# A nanobody against the strand edge and helix of a DUF302 protein

An exposed β-strand poses a particular chemical problem. Its backbone offers hydrogen bonds to any chain that can lie alongside it, but water offers them too, so a binder must also match the surrounding side chains. On the target studied here, a DUF302 domain-containing protein from the Terrabacteria group, such a strand shares the site with a helix bearing both charged and nonpolar residues. All structures and binding effects described are computed predictions, not experimental measurements.

Target sequence: MGDTVARLTELVAAKGMRLFAVIDQAAEARKVGLQLRDTIMVIFGSPVAGTPVMVAAPLAALDLPLKVLVWADGQETKVSYDAPAAIARRRGLSPELAANLAGINALTDALVTP

Starting nanobody: QVQLVESGGGLVQAGGSLRLACIASGRTLSKFSVAWFRQAPGKEREFVAAIRSSGGRTYYGESVKGRFTISRDNAKNTVYLQMNRLKPEDTAVYFCAAQLVTGEDEVEIVLEKFWGQGTQVTVSS

Folding the sequences together gives this model.
């Protein structure tokens, strides 16, 4: 769990992207006396890539910055995220603007290729 | 949940070719990202090549780029590694590994790998 988040943080920097936040939802749950399975959101992006998308489609600001969820499902560690094609379809992005969302593919591809 | 068996290893002279196969049973490979790794005696396991479950994106380690080609045949539930212009340095046990990747609009990657038992490749000088 923590190793995966640390690796993601390193990959974000290595790919020239900005790390906006790491949100530990299980830790937030503990602050109020509740239990939650390990659930960490890693929020990242590139303002150079993301700003033209949000200029063209203001509601894409609900989908950006890009993010992945790292979470424990029993004994499995999972990484979940919105596909760039899904965001592009939801916001009516041109293929050129949709390409600006590809950074998440490069990041997650590196997780399955050491 | 998925079982992987590698085949196609053996002894080959430098400059030769081999094709490895990673054959799956128990589940279809169509939703798996599949990678090849290799390990020479006394060395750490090294990434060789990968092919993603969707889109067919491929990735190669620098030492094999241009010589090796990974491909997928979902009808045969098999991932291949074509190894050309083999060098003695390519001598290793080759393993395939699979990671489940599901979903279309919401992608989900299960990070834990299913591993095969490995197949020996020996390249003589």

Residues are numbered sequentially along each chain, not by an antibody scheme. In the starting model, the binder's CDR3 loop pairs with the target's backbone at T77, V79, Y81 and A83. CDR2 meets the target's helix at N105 and D109, and framework phenylalanines cover the target's tail. Each trial modifies the best design so far, called the parent.

## The CDR3 strand

The first trial combines T28S, E108T and V110T. Binder T28, in CDR1, makes no lasting contact. In CDR3, E108 forms a salt bridge with target K78, and V110 rests against target E76 and K78. With these replacements, predicted binding improves, and the variant becomes the parent.

The binder's new T108 gives up the salt bridge but stays against K78 and hydrogen-bonds to target S80. T110 keeps the valine's partners and S28 remains uninvolved, while CDR3 loses a contact with target A83 and a hydrogen bond to the target's T77 side chain. Threonine favors extended backbones and suits a polar surface, which may explain the gain, although no single replacement can be credited.

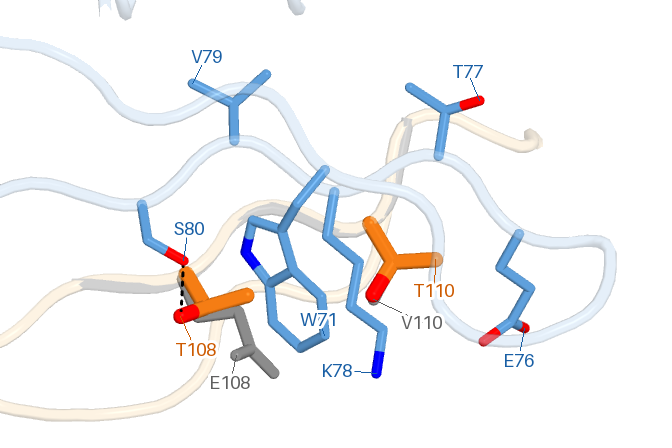
E108T and V110T beside target E76, K78 and S80, with old side chains gray, new ones orange and target residues blue. Dashes in these pictures mark polar contacts in a single prediction; the text goes by what most predictions agree on, which may be fewer bonds.

The next replacement is I109W, at a CDR3 residue whose backbone pairs with target V79. When it is introduced, the modelled complex is about as tight as before, and the isoleucine is retained. Tryptophan preserves the pairing and reaches target V112. Small contacts appear elsewhere, while binder R57 leaves target N105. There seems to be room for a large ring here, but no net reward.

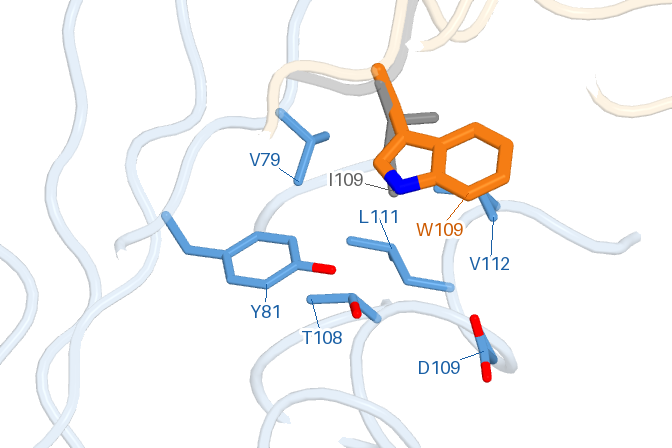
I109W among target V79, Y81, L111 and V112.

V107Y, T108W and I109V together alter consecutive strand residues. Binder V107 pairs with the backbone of target Y81 and lies against that residue, binder T108 meets target K78 and S80, and binder I109 pairs with target V79. The variant's predicted engagement with the target fades sharply, and it is set aside. No reliable bound arrangement emerges. Putting aromatic rings in place of compact, β-branched residues may disrupt the strand pairing, but the individual effects cannot be separated.

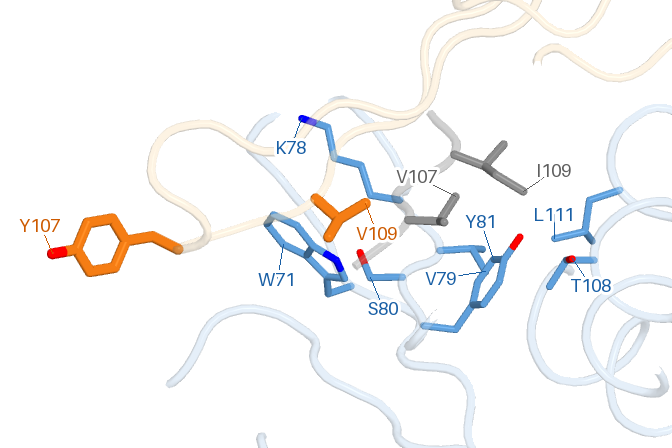
I109V and V107Y, laid onto the parent's pose, near target V79, Y81 and T108.

E106T removes a CDR3 carboxylate that sits close to the like charge of target D82. For this variant, the predicted affinity holds steady, so the parent stands. Threonine only grazes target S80, Y81 and D82. The apparent repulsion probably costs little, perhaps because water screens it.

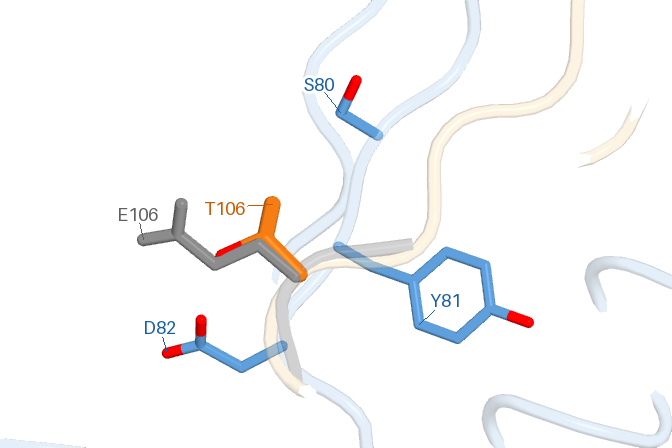
E106T beside target S80, Y81 and D82.

## The helix and the flanks of the strand

A50K, E104D and E112Q span both parts of the site. Binder A50, in CDR2, touches target T113, and E104 skims target A83. Binder E112 lies against target E76 and hydrogen-bonds to the backbone of T77. If these replacements are made, the nanobody is expected to bind about equally well, and none is kept.

K50 gains a salt bridge to target D109 and a hydrogen bond to T113, and contacts with target V112 increase. However, Q112 loses the bond to T77, and binder F37, R52 and R57 each give up some packing. D104 is as peripheral as its predecessor. The gains and losses plausibly cancel.

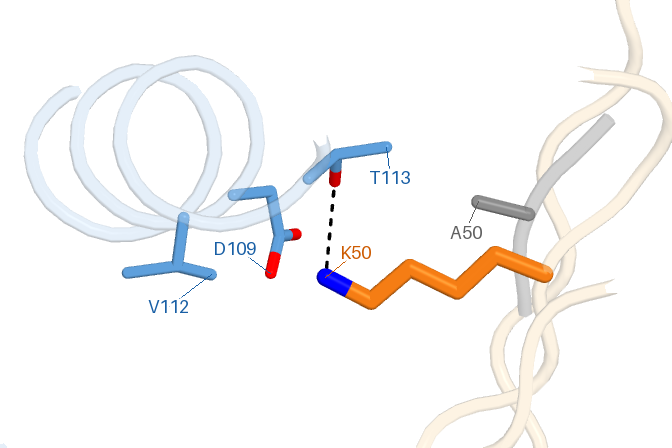
A50K near target D109, V112 and T113.

The following trial joins R52G, V107D and T108S. In CDR2, R52 forms a salt bridge with target D109 and a hydrogen bond to Y81. Binder V107 and T108 lie along target Y81, S80 and K78. With these replacements, predicted binding weakens greatly, and the parent is unchanged. The variant has no dependable placement on the target. Deleting a side chain at the helix, setting a charge against Y81 and removing β-branching from the strand could each contribute.

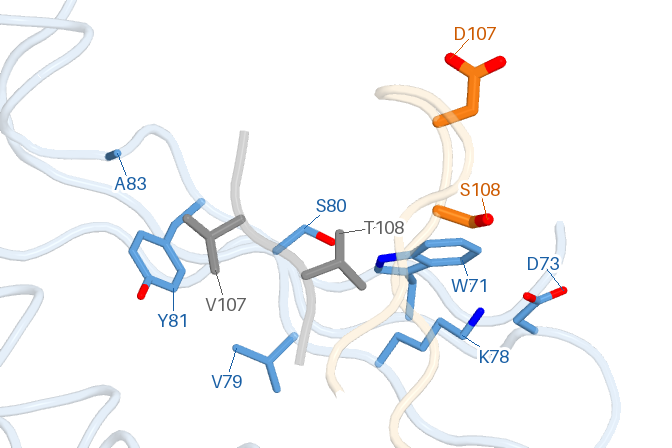
V107D and T108S, laid onto the parent's pose, near target K78, S80 and Y81.

D105E lengthens a CDR3 residue that pairs with the backbone of target A83, touches A86 and forms a salt bridge with R89. When it is introduced, the predicted complex is essentially no different in strength, and aspartate stays. Glutamate reproduces all these contacts, suggesting that the flexible arginine accommodates either length.

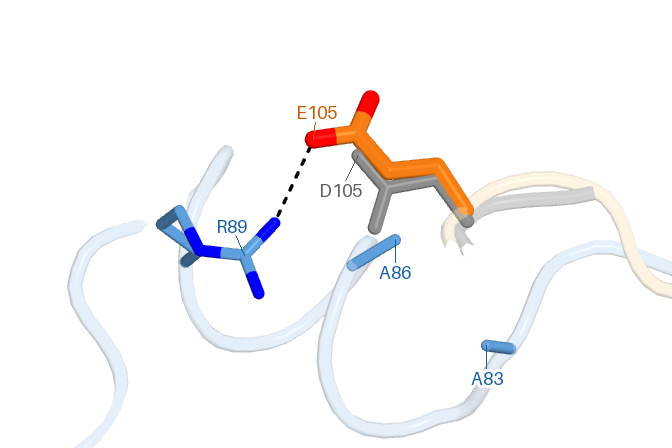
D105E beside target A83, A86 and R89.

S33N changes a CDR1 residue that only brushes target V112. This variant's predicted engagement with the target intensifies, and it becomes the parent. The asparagine's contact with V112 is just as marginal in this model, so the contacts do not explain the improvement. An influence on the neighboring binder loops is conceivable.

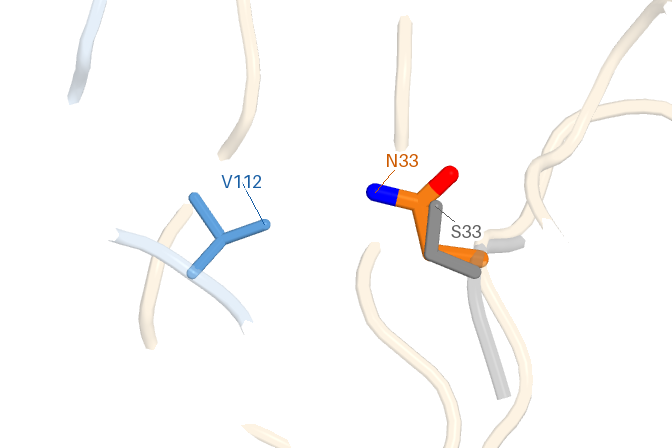
S33N near target V112.

Y59S, D105S and E112R are then tested together. Binder Y59, in CDR2, lies against target D109 and hydrogen-bonds to it. Binder D105 holds the salt bridge to target R89, and E112 meets target E76 and the T77 backbone. For this variant, the computed affinity holds steady, and the parent is retained.

S59 loses touch with the target, and S105 keeps only the backbone bond to A83. R112 trades the bond to T77 for a salt bridge with E76. Either that new pair compensates for the losses, or the lost contacts matter less than they appear to.

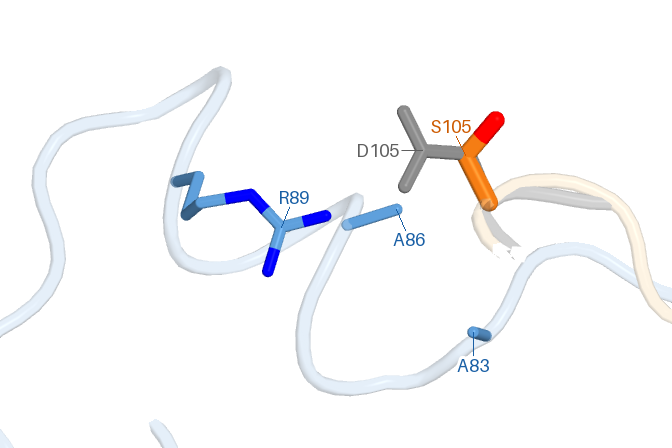
D105S beside target A83, A86 and R89.

## The CDR3 segment leading into the strand

G103P replaces a CDR3 glycine that has no persistent contact with the target. If it is made, the nanobody is predicted to bind worse, and it is not carried forward. Proline makes no contact either, so the cause is probably conformational. Glycine permits backbone angles that proline forbids, and the loop may need them to present its strand.

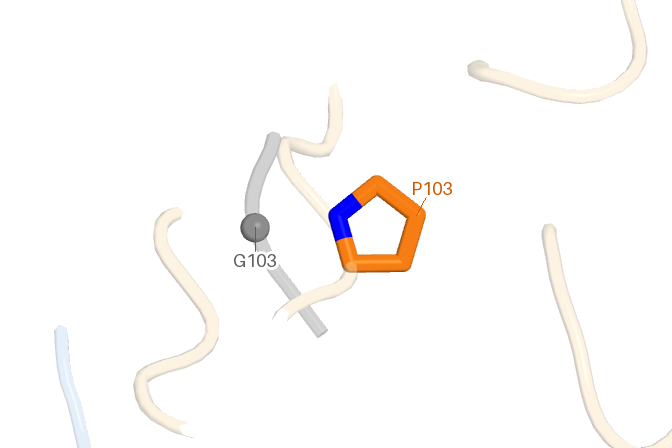
G103P, with no target residue close enough to be drawn.

E106M revisits the binder glutamate near target D82. With this replacement, predicted binding holds steady, and glutamate remains. Methionine settles against target Y81 and D82 without the charge conflict. Since threonine is also neutral here, this position seems to contribute little through either charge or packing.

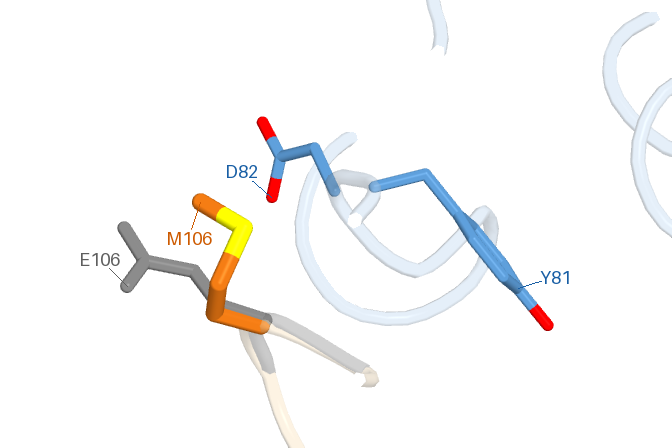
E106M beside target Y81 and D82.

R57V, D105G and T110N form the next trial. Binder R57, in CDR2, touches target N105 and forms a salt bridge with D109. Binder D105 engages target A83, A86 and R89, while T110 rests on target E76 and K78. When these replacements are introduced, the modelled complex is weaker, and they are discarded.

V57 no longer reaches the target, and G105 retains only its backbone bond. N110 stays against K78 and hydrogen-bonds to E76, but binder E112 loses its bond to the T77 backbone. The serine variant also lacks the R89 bridge without a net penalty, so suspicion falls on the loss of R57 or a looser strand, though neither is isolated.

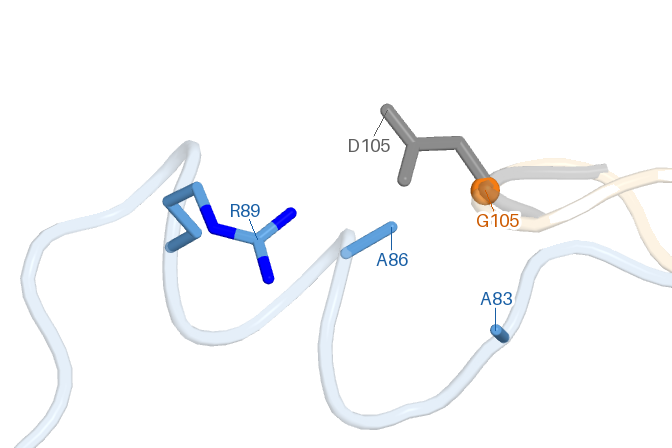
D105G beside target A83, A86 and R89.

D105Y puts an aromatic ring in place of the binder aspartate that pairs with target R89. The variant's engagement with the target likely remains steady in the prediction, and the parent stands. Tyrosine keeps the A83 backbone bond, lies against A86 and R89, and hydrogen-bonds to the arginine. Evidently a negative charge is not required here.

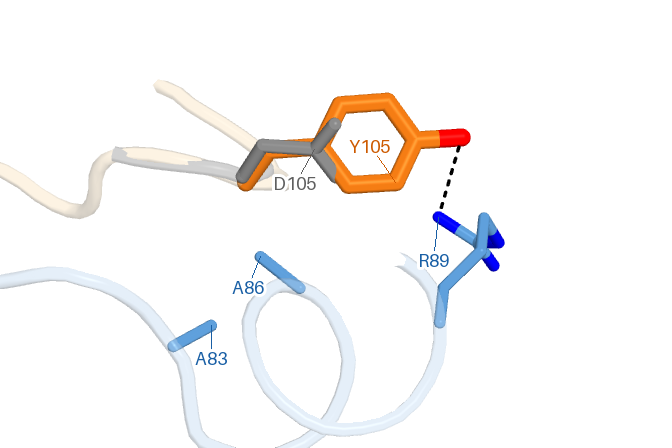
D105Y beside target A83, A86 and R89.

## The helix face and target Y81

N33L makes the CDR1 residue at the fringe of target V112 nonpolar. For this variant, the predicted affinity holds steady, so asparagine is kept. Leucine makes only glancing contact with target V112 and T113. Binder R57 gains packing against target D109 as R52 loses it, and binder F37 leaves target P114. Both asparagine and leucine are larger than the original serine, so size may count for more than polarity.

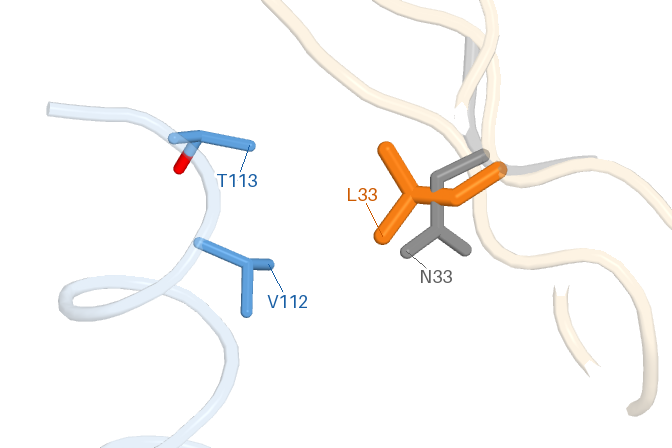
N33L near target V112 and T113.

R52I replaces the CDR2 arginine that lies against target D109 and forms a salt bridge with it. If it is made, the nanobody is predicted to bind better, and the variant becomes the parent.

Isoleucine keeps the packing without the charge. Binder I109 now touches target T108, and binder K113 hydrogen-bonds to the backbone of target V112. Because binder R57 and Y59 already supply polar partners for D109, a compact hydrophobic residue may cover the helix at a lower cost in desolvation and flexibility.

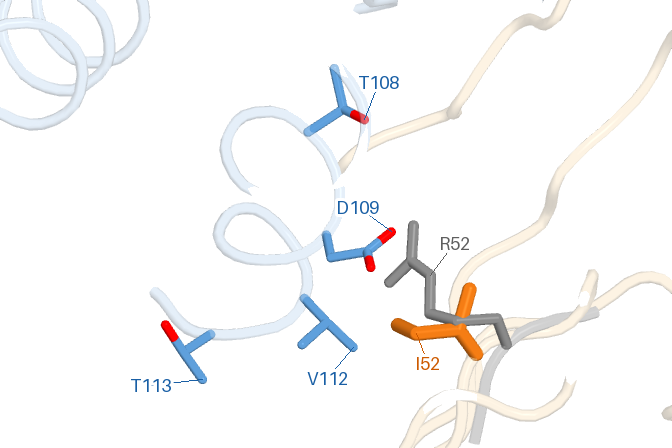
R52I near target T108, D109, V112 and T113.

I52G, E106L and V107Y are combined next. Binder I52 rests on target D109, E106 sits near target D82, and V107 pairs with target Y81 while touching it and A83. With these replacements, predicted binding weakens greatly, and the parent is retained.

G52 scarcely reaches D109. L106 meets Y81, and Y107 preserves the valine's contacts. Binder F47 and Q99 gain contacts, but A50 and K113 lose their hold on target V112. Since position 106 tolerates other replacements, the missing side chain at 52 or the bulk at 107 is the likelier cause. Each also occurs in an earlier, much weaker variant, but never alone.

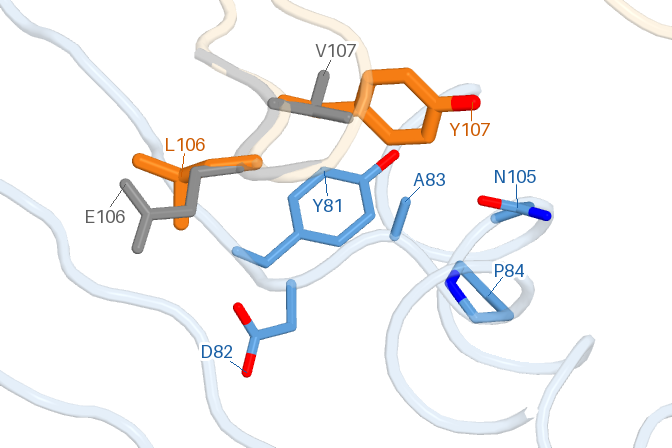
V107Y and E106L near target Y81, D82 and A83.

## What the site asks of a binder

The best design overall carries T28S, S33N, R52I, E108T and V110T. It is predicted to bind far better than the starting nanobody, and its interface is modelled with confidence.

Final sequence: QVQLVESGGGLVQAGGSLRLACIASGRSLSKFNVAWFRQAPGKEREFVAAIISSGGRTYYGESVKGRFTISRDNAKNTVYLQMNRLKPEDTAVYFCAAQLVTGEDEVTITLEKFWGQGTQVTVSS

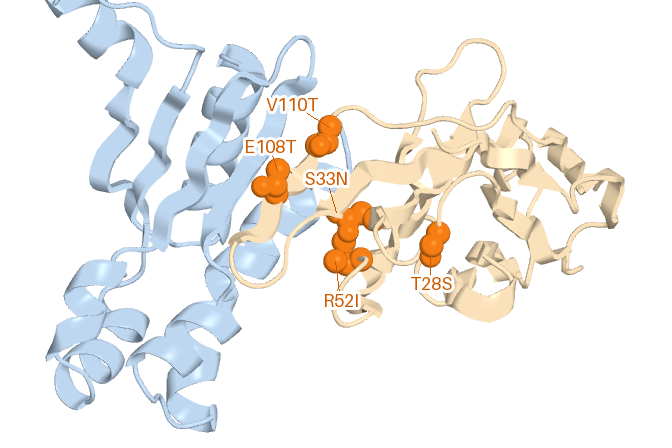
The final complex, with the target pale blue, the binder pale orange and side chains that differ from the start as orange spheres.

The predictions favor an extended CDR3 in which binder residues 105, 107, 109 and 111 pair with the backbone of target A83, Y81, V79 and T77. The favored design has valine at 107, hydrophobic side chains at 109 and 111, and threonines at 108 and 110 facing the target's polar E76, K78 and S80. Binder positions 105 and 106 accept varied side chains.

On the helix, the predictions favor isoleucine at binder position 52, with R57 and Y59 serving target D109, and asparagine or leucine over serine at 33. Binder F37 and F47 cover the target's tail. Proline at binder position 103 is disfavored. So are combinations that put glycine at 52, place tyrosine or aspartate at 107, or strip side chains from 57 and 105 together while altering 110. Additional salt bridges are not reliably rewarded, and a close fit that preserves the strand pairing appears to matter more.